A nanobody against SH3 domain-binding glutamic acid-rich-like protein

The target, SH3 domain-binding glutamic acid-rich-like protein: MVIRVFIASSSGFVAIKKKQQDVVRFLEANKIEFEEVDITMSEEQRQWMYKNIPPEKKPAQGNPLPPQIFNGDRYCGDYDTFFESKESNTVFSFLGLKPRLAS

The starting nanobody, numbered sequentially along its chain: QWQLVESGGGLVQAGGSLRLSCTASGFTISGYVTAWYRQTAGNEREWVAFINSDGDTKYAKSVKGRFTISRDNAKNTVYLQMNSLKPEDTAVYYCATWLFEEGALIDLHWGQGTPVTVSS

However plausible, the structures and binding effects described here were computed, not measured.

1. The first design carried p.Phe100Asn/p.Leu105Ile/p.Asp107Ile, all in the binder's CDR3 loop. Phe100 had rested against target Ala8, Ser11, Phe13 and Ile16, and Leu105 against target Tyr50 and Asn63. Both Asp107 and the Leu105 backbone had hydrogen-bonded to that asparagine. Binding was evaluated for the trio, which hurt it badly in the prediction, so the starting design was kept. No reliable complex emerged, perhaps because aromatic packing and a polar contact were removed together.

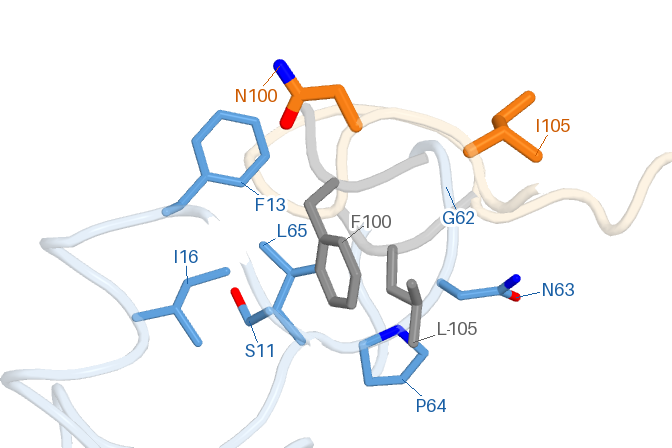
The binder's p.Phe100Asn/p.Leu105Ile, with old side chains gray, new ones orange, and target residues including Phe13, Ile16 and Asn63 blue. These views use one predicted model apiece and draw its polar contacts as dashes; the text counts only contacts that most of the models share.

2. Next came p.Asp56Glu/p.Glu101Ser/p.Leu108Phe. Asp56 in CDR2 had lacked a stable partner, while in CDR3 Glu101 had grazed target Phe13 and Leu108 had leaned on target Arg46. With these mutations, affinity was expected to increase, and this became the best design so far. Glu56 formed a salt bridge with target Lys17, Ser101 brushed target Phe13 and Leu65, and Phe108 kept the arginine contact. Binder Asn52 gained a hydrogen bond to the target's Ser10 backbone, although binder Trp98 lost some packing. Glutamate's extra methylene plausibly brought its charge within reach of the lysine, but its contribution was not isolated.

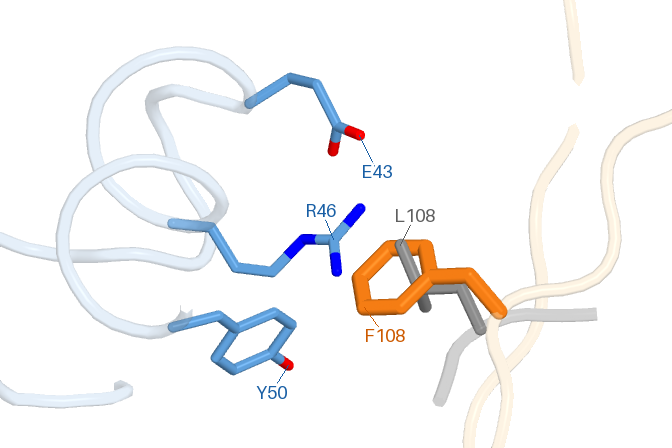
The mutation p.Leu108Phe beside target Glu43, Arg46 and Tyr50.

3. In p.Val33Ile/p.Glu56Asp/p.Ser101Gly, the changes fell on a CDR1 valine lying against target Ser10, the glutamate paired with target Lys17, and the serine near target Phe13 and Leu65. The prediction left this binder holding the target less tightly, and it was dropped. Ile33 still met target Ser10 and Gly101 skimmed target Leu65, but Asp56 found no lasting partner, and binder Asn52 lost its hydrogen bond. This again suggested that aspartate was too short for the salt bridge.

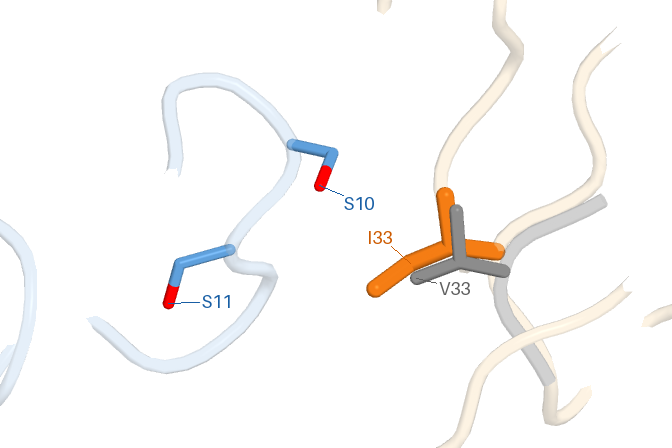
The mutation p.Val33Ile beside target Ser10 and Ser11.

4. The design p.Phe50Asn/p.Lys58Asn/p.Ile106Asp altered CDR2 and CDR3. Phe50 had covered target Ser9, Ser10 and Thr40, Lys58 had lain against target Met41, and Ile106 had grazed target Gly62. The computed outcome was a loss of binding, and the mutations were discarded. Asn50 made only glancing contact and Asn58 none that lasted. Asp106 brushed target Asn63, which gained hydrogen bonds from binder Leu105 and Asp107. The lost CDR2 packing probably outweighed those bonds.

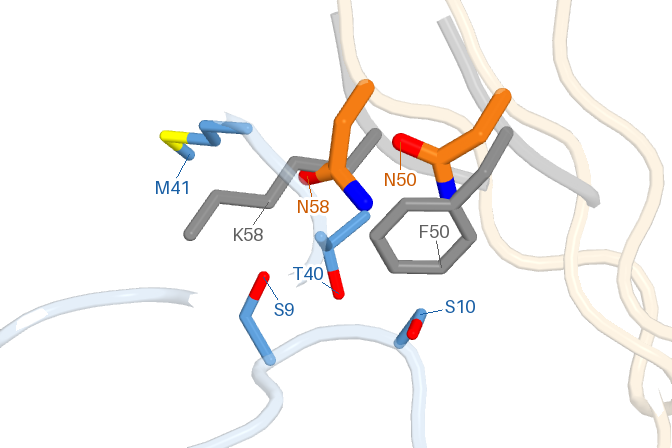
The mutations p.Phe50Asn/p.Lys58Asn with target Ser9, Ser10, Thr40 and Met41.

5. Within CDR3, p.Ser101Phe/p.Ala104Arg/p.Phe108Ala replaced the serine near target Phe13 and Leu65, an alanine against target Pro59, and the ring on target Arg46. When this set was modeled, the complex was greatly destabilized, and the best design so far stood. The binder could not be placed with confidence. Crowding at position 104 or lost packing at 108 could have contributed.

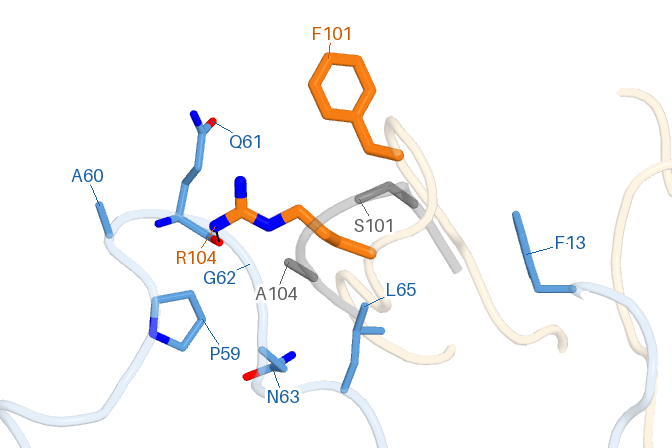
The mutations p.Ser101Phe/p.Ala104Arg with target residues including Phe13, Pro59 and Leu65.

6. The single mutation p.Ile106Ser changed a CDR3 residue that had only skimmed target Gly62. On evaluation it helped predicted binding, and this became the best design so far. Ser106 itself merely brushed target Asn63, but binder Asp107 and the Leu105 backbone each gained a hydrogen bond to that residue. The same bonds had appeared with Asp106 in design 4, suggesting that a smaller, polar side chain here let its neighbors settle against the target.

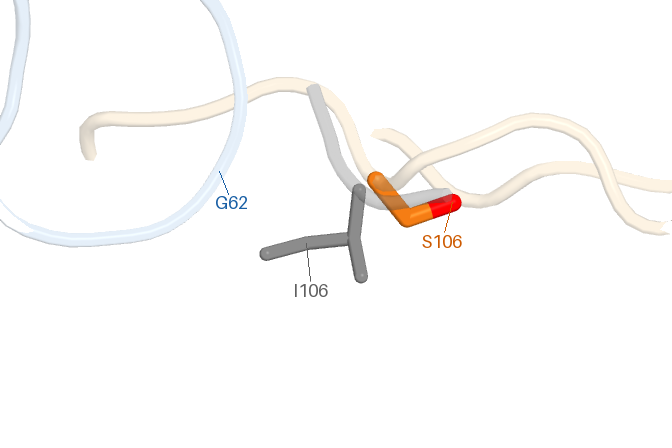
The mutation p.Ile106Ser beside target Gly62.

7. With p.Ser101Ile, a branched hydrophobic residue replaced the CDR3 serine that had lightly touched target Phe13 and Leu65. Affinity was expected to stay roughly put, and serine was retained. Ile101 made the same faint contacts, while binder Phe100 lost its packing against target Pro66. Position 101 seemed too peripheral for added hydrophobic surface to pay off.

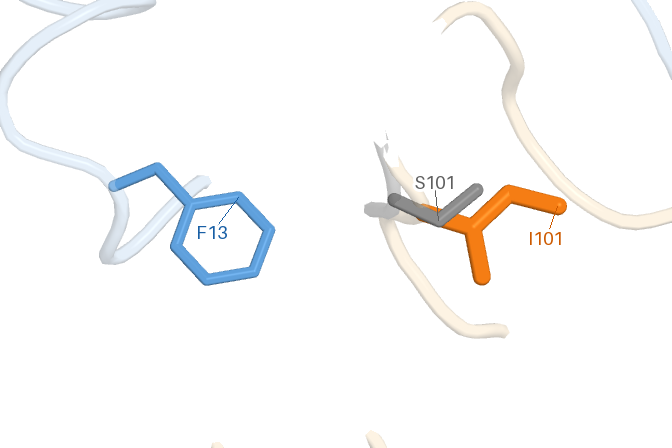
The mutation p.Ser101Ile beside target Phe13.

8. The design p.Phe50Trp/p.Phe100Leu/p.Phe108Ser exchanged three binder rings. Phe50 had covered target Ser9, Ser10 and Thr40; Phe100 had nestled among target Ala8, Ser10, Ser11, Ile16 and Pro66; and Phe108 had met target Arg46. The changes left the binder with a weaker predicted grip and were not kept. Trp50 preserved the old contacts and Ser108 hydrogen-bonded to target Glu43, but Leu100 reached only target Ser11 and Ile16. Leucine probably filled that site less well, though the other mutations could have shared the blame.

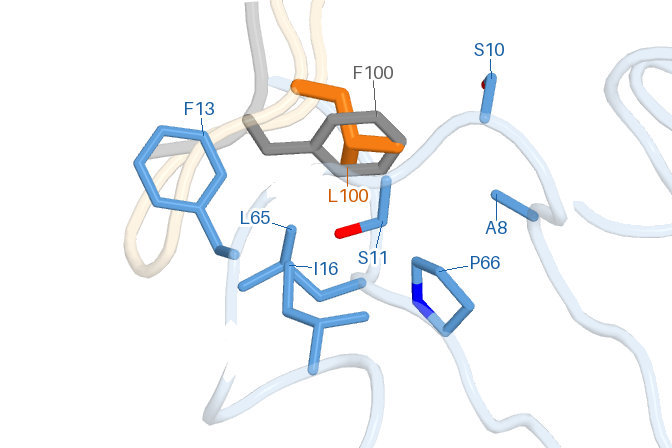
The mutation p.Phe100Leu among target residues including Ala8, Ser11, Ile16 and Pro66.

9. The mutation p.Glu102Met removed a CDR3 charge that had made only passing contact with target Phe13. The predicted outcome was a large loss of binding, so glutamate stayed. No dependable arrangement of the complex was found, and the old residue's sparse contacts did not explain why.

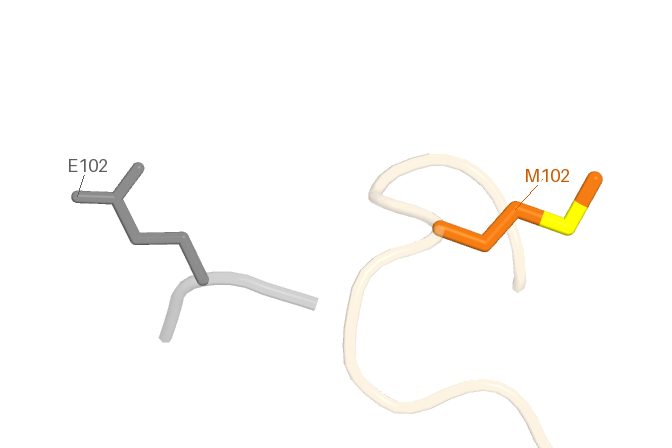
The p.Glu102Met variant laid onto the earlier design's pose, with no target residue near enough to draw.

10. In CDR3, p.Trp98Phe/p.Leu99Tyr/p.Gly103Asp followed. Trp98 had rested on target Thr40, Leu99 had lacked a regular partner, and Gly103 had skimmed target Pro59, Asn63 and Leu65. When these mutations were modeled, the complex was greatly stabilized, making this the best design so far. Phe98 lay against target Ser10, Tyr99 made no lasting contact, and Asp103 remained peripheral. Binder Leu105 gained packing against target Tyr50, while binder Phe100 lost its own against target Ser10. The loop may have seated better, but these modest shifts did not fully explain so large a gain.

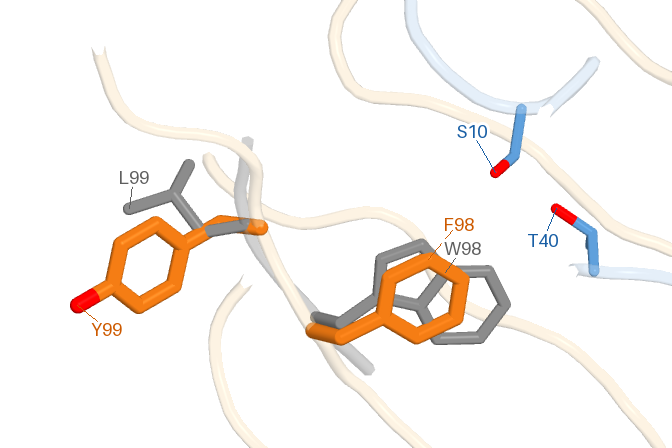
The mutations p.Trp98Phe/p.Leu99Tyr with target Ser10 and Thr40.

11. The design p.Glu56Asn/p.Lys58Tyr/p.Phe108Tyr changed the binder's partners for target Lys17, Met41 and Arg46, respectively. Affinity was expected to decrease sharply, and the design was set aside. Tyr108 still lay against the arginine, but Asn56 had no stable contact and Tyr58 only grazed target Ser9. Binder Leu105 also lost its packing against target Tyr50. A neutral amide cannot form a salt bridge, so the CDR2 changes were plausible causes.

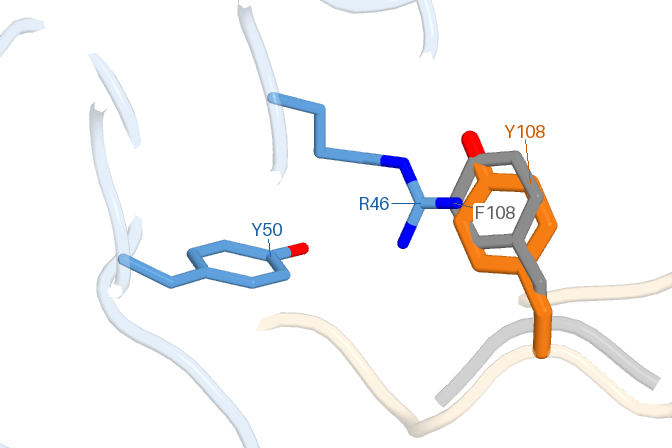
The mutation p.Phe108Tyr beside target Arg46 and Tyr50.

12. Next was p.Asp103Asn/p.Ser106Gly/p.Phe108Trp in CDR3. Asp103 had brushed target Pro59 and Leu65, Ser106 had brushed target Tyr50 and Asn63, and Phe108 had pressed on target Arg46. As modeled, this left the binder holding far less tightly, and nothing was carried forward. With no trustworthy structure, extra flexibility from glycine and extra bulk from tryptophan remained only possible explanations.

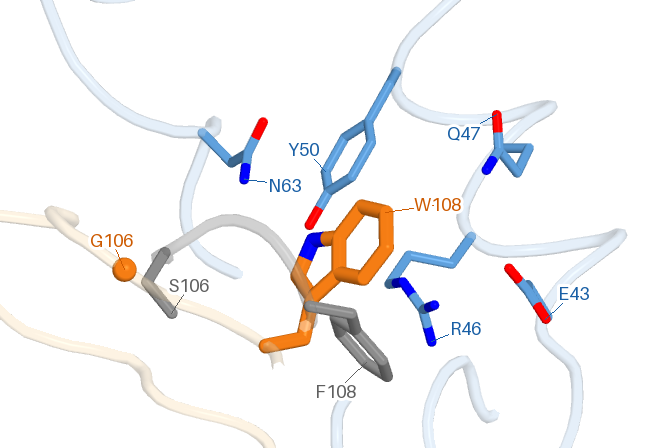
The mutations p.Ser106Gly/p.Phe108Trp with target residues including Arg46, Tyr50 and Asn63.

13. In p.Phe50Asn/p.Lys58Ser/p.Ala104Asn, small polar residues replaced the ring over target Ser9, Ser10 and Thr40, the lysine on target Met41, and the alanine against target Pro59 and Gly62. The outcome was a large predicted loss of binding, and the design was dropped. Its placement was too uncertain to read contacts from, but as in design 4, removing CDR2 packing was a likely contributor.

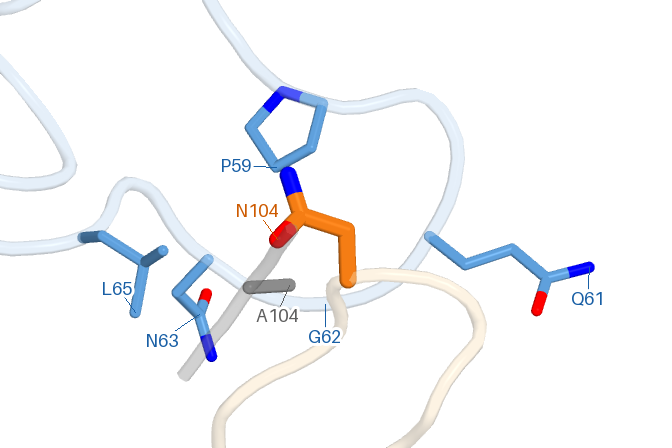
The p.Ala104Asn variant laid onto the earlier design's pose, near target Pro59, Gln61 and Gly62.

14. The design p.Phe50Asn/p.Glu56Tyr/p.Ala104His changed the same ring and alanine, along with the glutamate paired with target Lys17. In the computed evaluation it hurt binding severely and was not kept. His104 lay against target Pro59, Gln61 and Gly62, but Asn50 scarcely reached target Ser10 and Tyr56 had no regular partner. Binder Val33 and Phe98 also lost their packing against that serine. Histidine's wider contact apparently could not offset these losses.

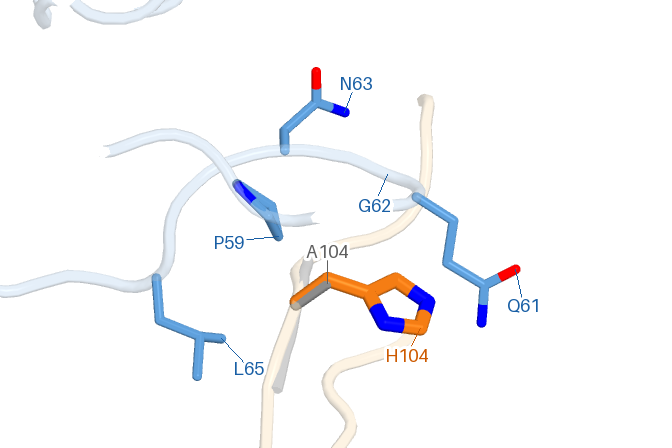
The mutation p.Ala104His near target Pro59, Gln61 and Gly62.

15. All three binding loops changed in p.Gly31Thr/p.Asp54Gly/p.Asp103Leu. Gly31 had made no lasting contact, Asp54 had grazed target Gly12, and Asp103 had skimmed target Pro59 and Leu65. Affinity was predicted to fall steeply, so the best design so far stood. Of the new residues, only Leu103 even brushed the target, at Leu65. Binder Phe98 and Ala104 lost their packing against target Ser10 and Pro59, respectively. Removing one glycine and adding another may have reshaped the loops, although direct contacts explained little.

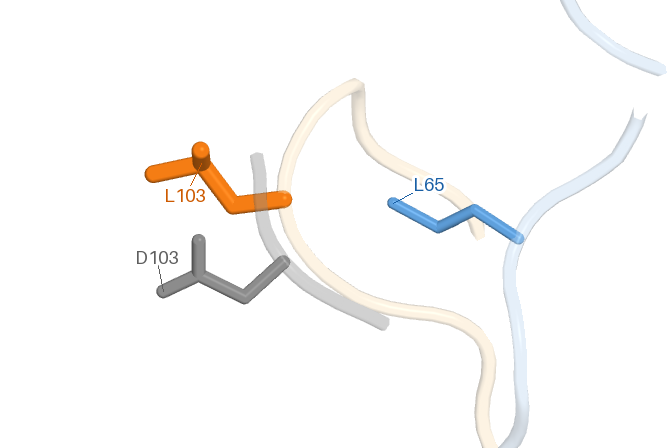
The mutation p.Asp103Leu beside target Leu65.

16. The CDR3 set p.Phe98Tyr/p.Leu105Asn/p.Phe108Ile replaced the rings on target Ser10 and Arg46, and the leucine that had packed against target Tyr50 and Asn63 while hydrogen-bonding to the latter through its backbone. When it was modeled, the complex was strongly destabilized, and the set was rejected. No convincing binding geometry emerged. Losing leucine's hydrophobic surface was one possible cause.

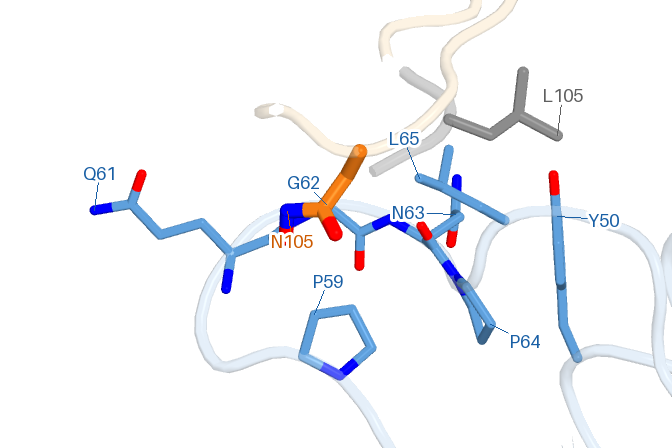
The mutation p.Leu105Asn among target residues including Tyr50, Asn63 and Leu65.

17. The mutation p.Leu105Arg changed only that leucine, the partner of target Tyr50 and Asn63. It left the binder with a far weaker predicted hold, so leucine was retained. Arg105 hydrogen-bonded to target Gln61, but the former packing and backbone bonds were gone, as was binder Asn52's bond to target Ser10. Arginine offers the same backbone groups as leucine, so its long, charged side chain probably displaced the loop.

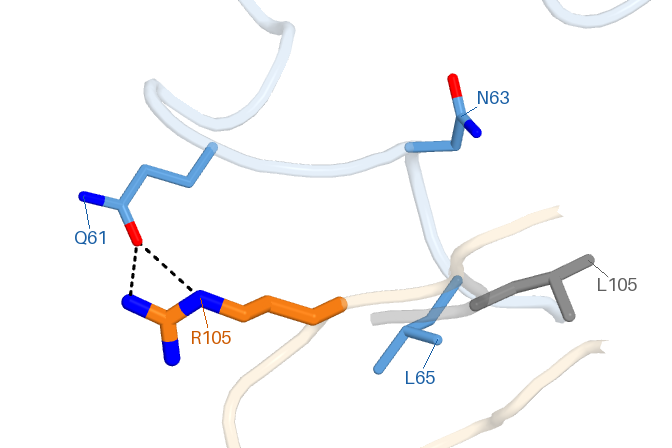
The mutation p.Leu105Arg, with the old binder laid onto the new pose, near target Gln61, Asn63 and Leu65.

18. The design p.Asp54Gly/p.Ser101Ile/p.Leu105Gly altered the aspartate near target Gly12, the serine near target Phe13 and Leu65, and the leucine on target Tyr50 and Asn63. The computed outcome was a large loss of binding, and the design was discarded. The complex could not be modeled reliably. Since p.Ser101Ile alone had changed little earlier, suspicion fell on the glycines, especially the one that removed the side chain at 105.

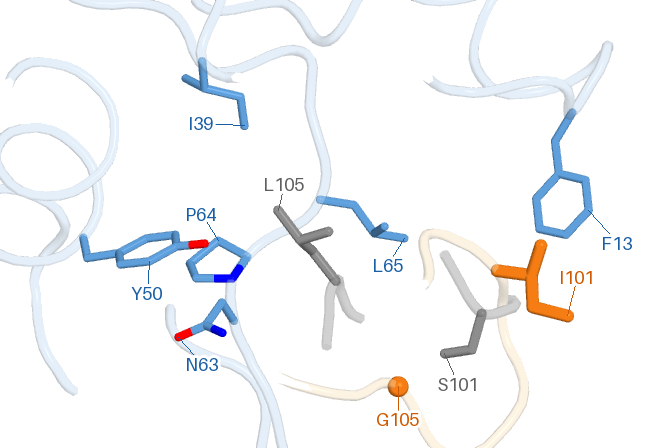
The p.Ser101Ile/p.Leu105Gly variant laid onto the earlier design's pose, near target Phe13, Tyr50 and Asn63.

The best design overall was design 10, which carried p.Asp56Glu/p.Trp98Phe/p.Leu99Tyr/p.Glu101Ser/p.Gly103Asp/p.Ile106Ser/p.Leu108Phe. It was predicted to bind far better than the starting nanobody, and its interface was modeled with confidence.

Its sequence was: QWQLVESGGGLVQAGGSLRLSCTASGFTISGYVTAWYRQTAGNEREWVAFINSDGETKYAKSVKGRFTISRDNAKNTVYLQMNSLKPEDTAVYYCATFYFSEDALSDFHWGQGTPVTVSS

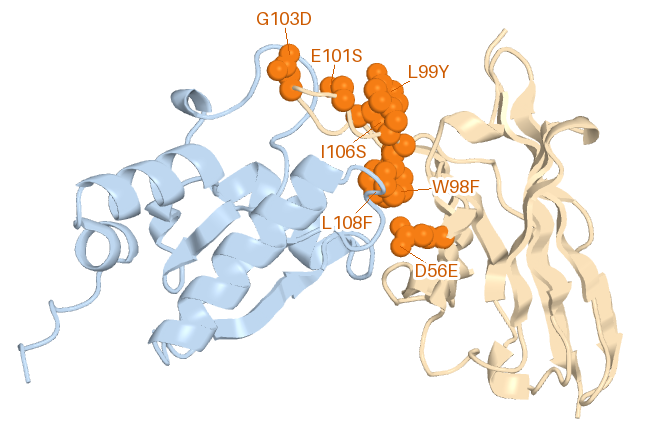
The whole final complex, with the target pale blue, the binder pale orange, and side chains that differ from the start as orange spheres.

In CDR3, the predictions favored hydrophobic anchors supported by hydrogen bonds. Binder Leu105 packed against target Tyr50 and, with binder Asp107, bonded to target Asn63, apparently helped by a small polar serine at 106. Binder Phe100 lay among target Ala8, Ser11, Phe13, Ile16 and Pro66. Phenylalanines at 98 and 108 met target Ser10 and Arg46, and a compact Ala104 fitted against target Pro59 and Gly62.

In CDR2, they favored an aromatic ring at 50 over target Ser9, Ser10 and Thr40, Asn52 bonded to the target's Ser10 backbone, a glutamate at 56 long enough to reach target Lys17, and Lys58 against target Met41. The binder's framework residues Tyr37, Glu44 and Trp47 also made contact but were never varied.

The predictions disfavored arginine at 105 and methionine in place of Glu102, each tested alone. Less certainly, because the changes came in groups, they disfavored losing the rings at 50 and 100, shortening or neutralizing Glu56, and replacing Lys58. Light contact did not make a position safe to change: binder position 101 tolerated isoleucine, whereas a single mutation next door at 102 sharply weakened predicted binding.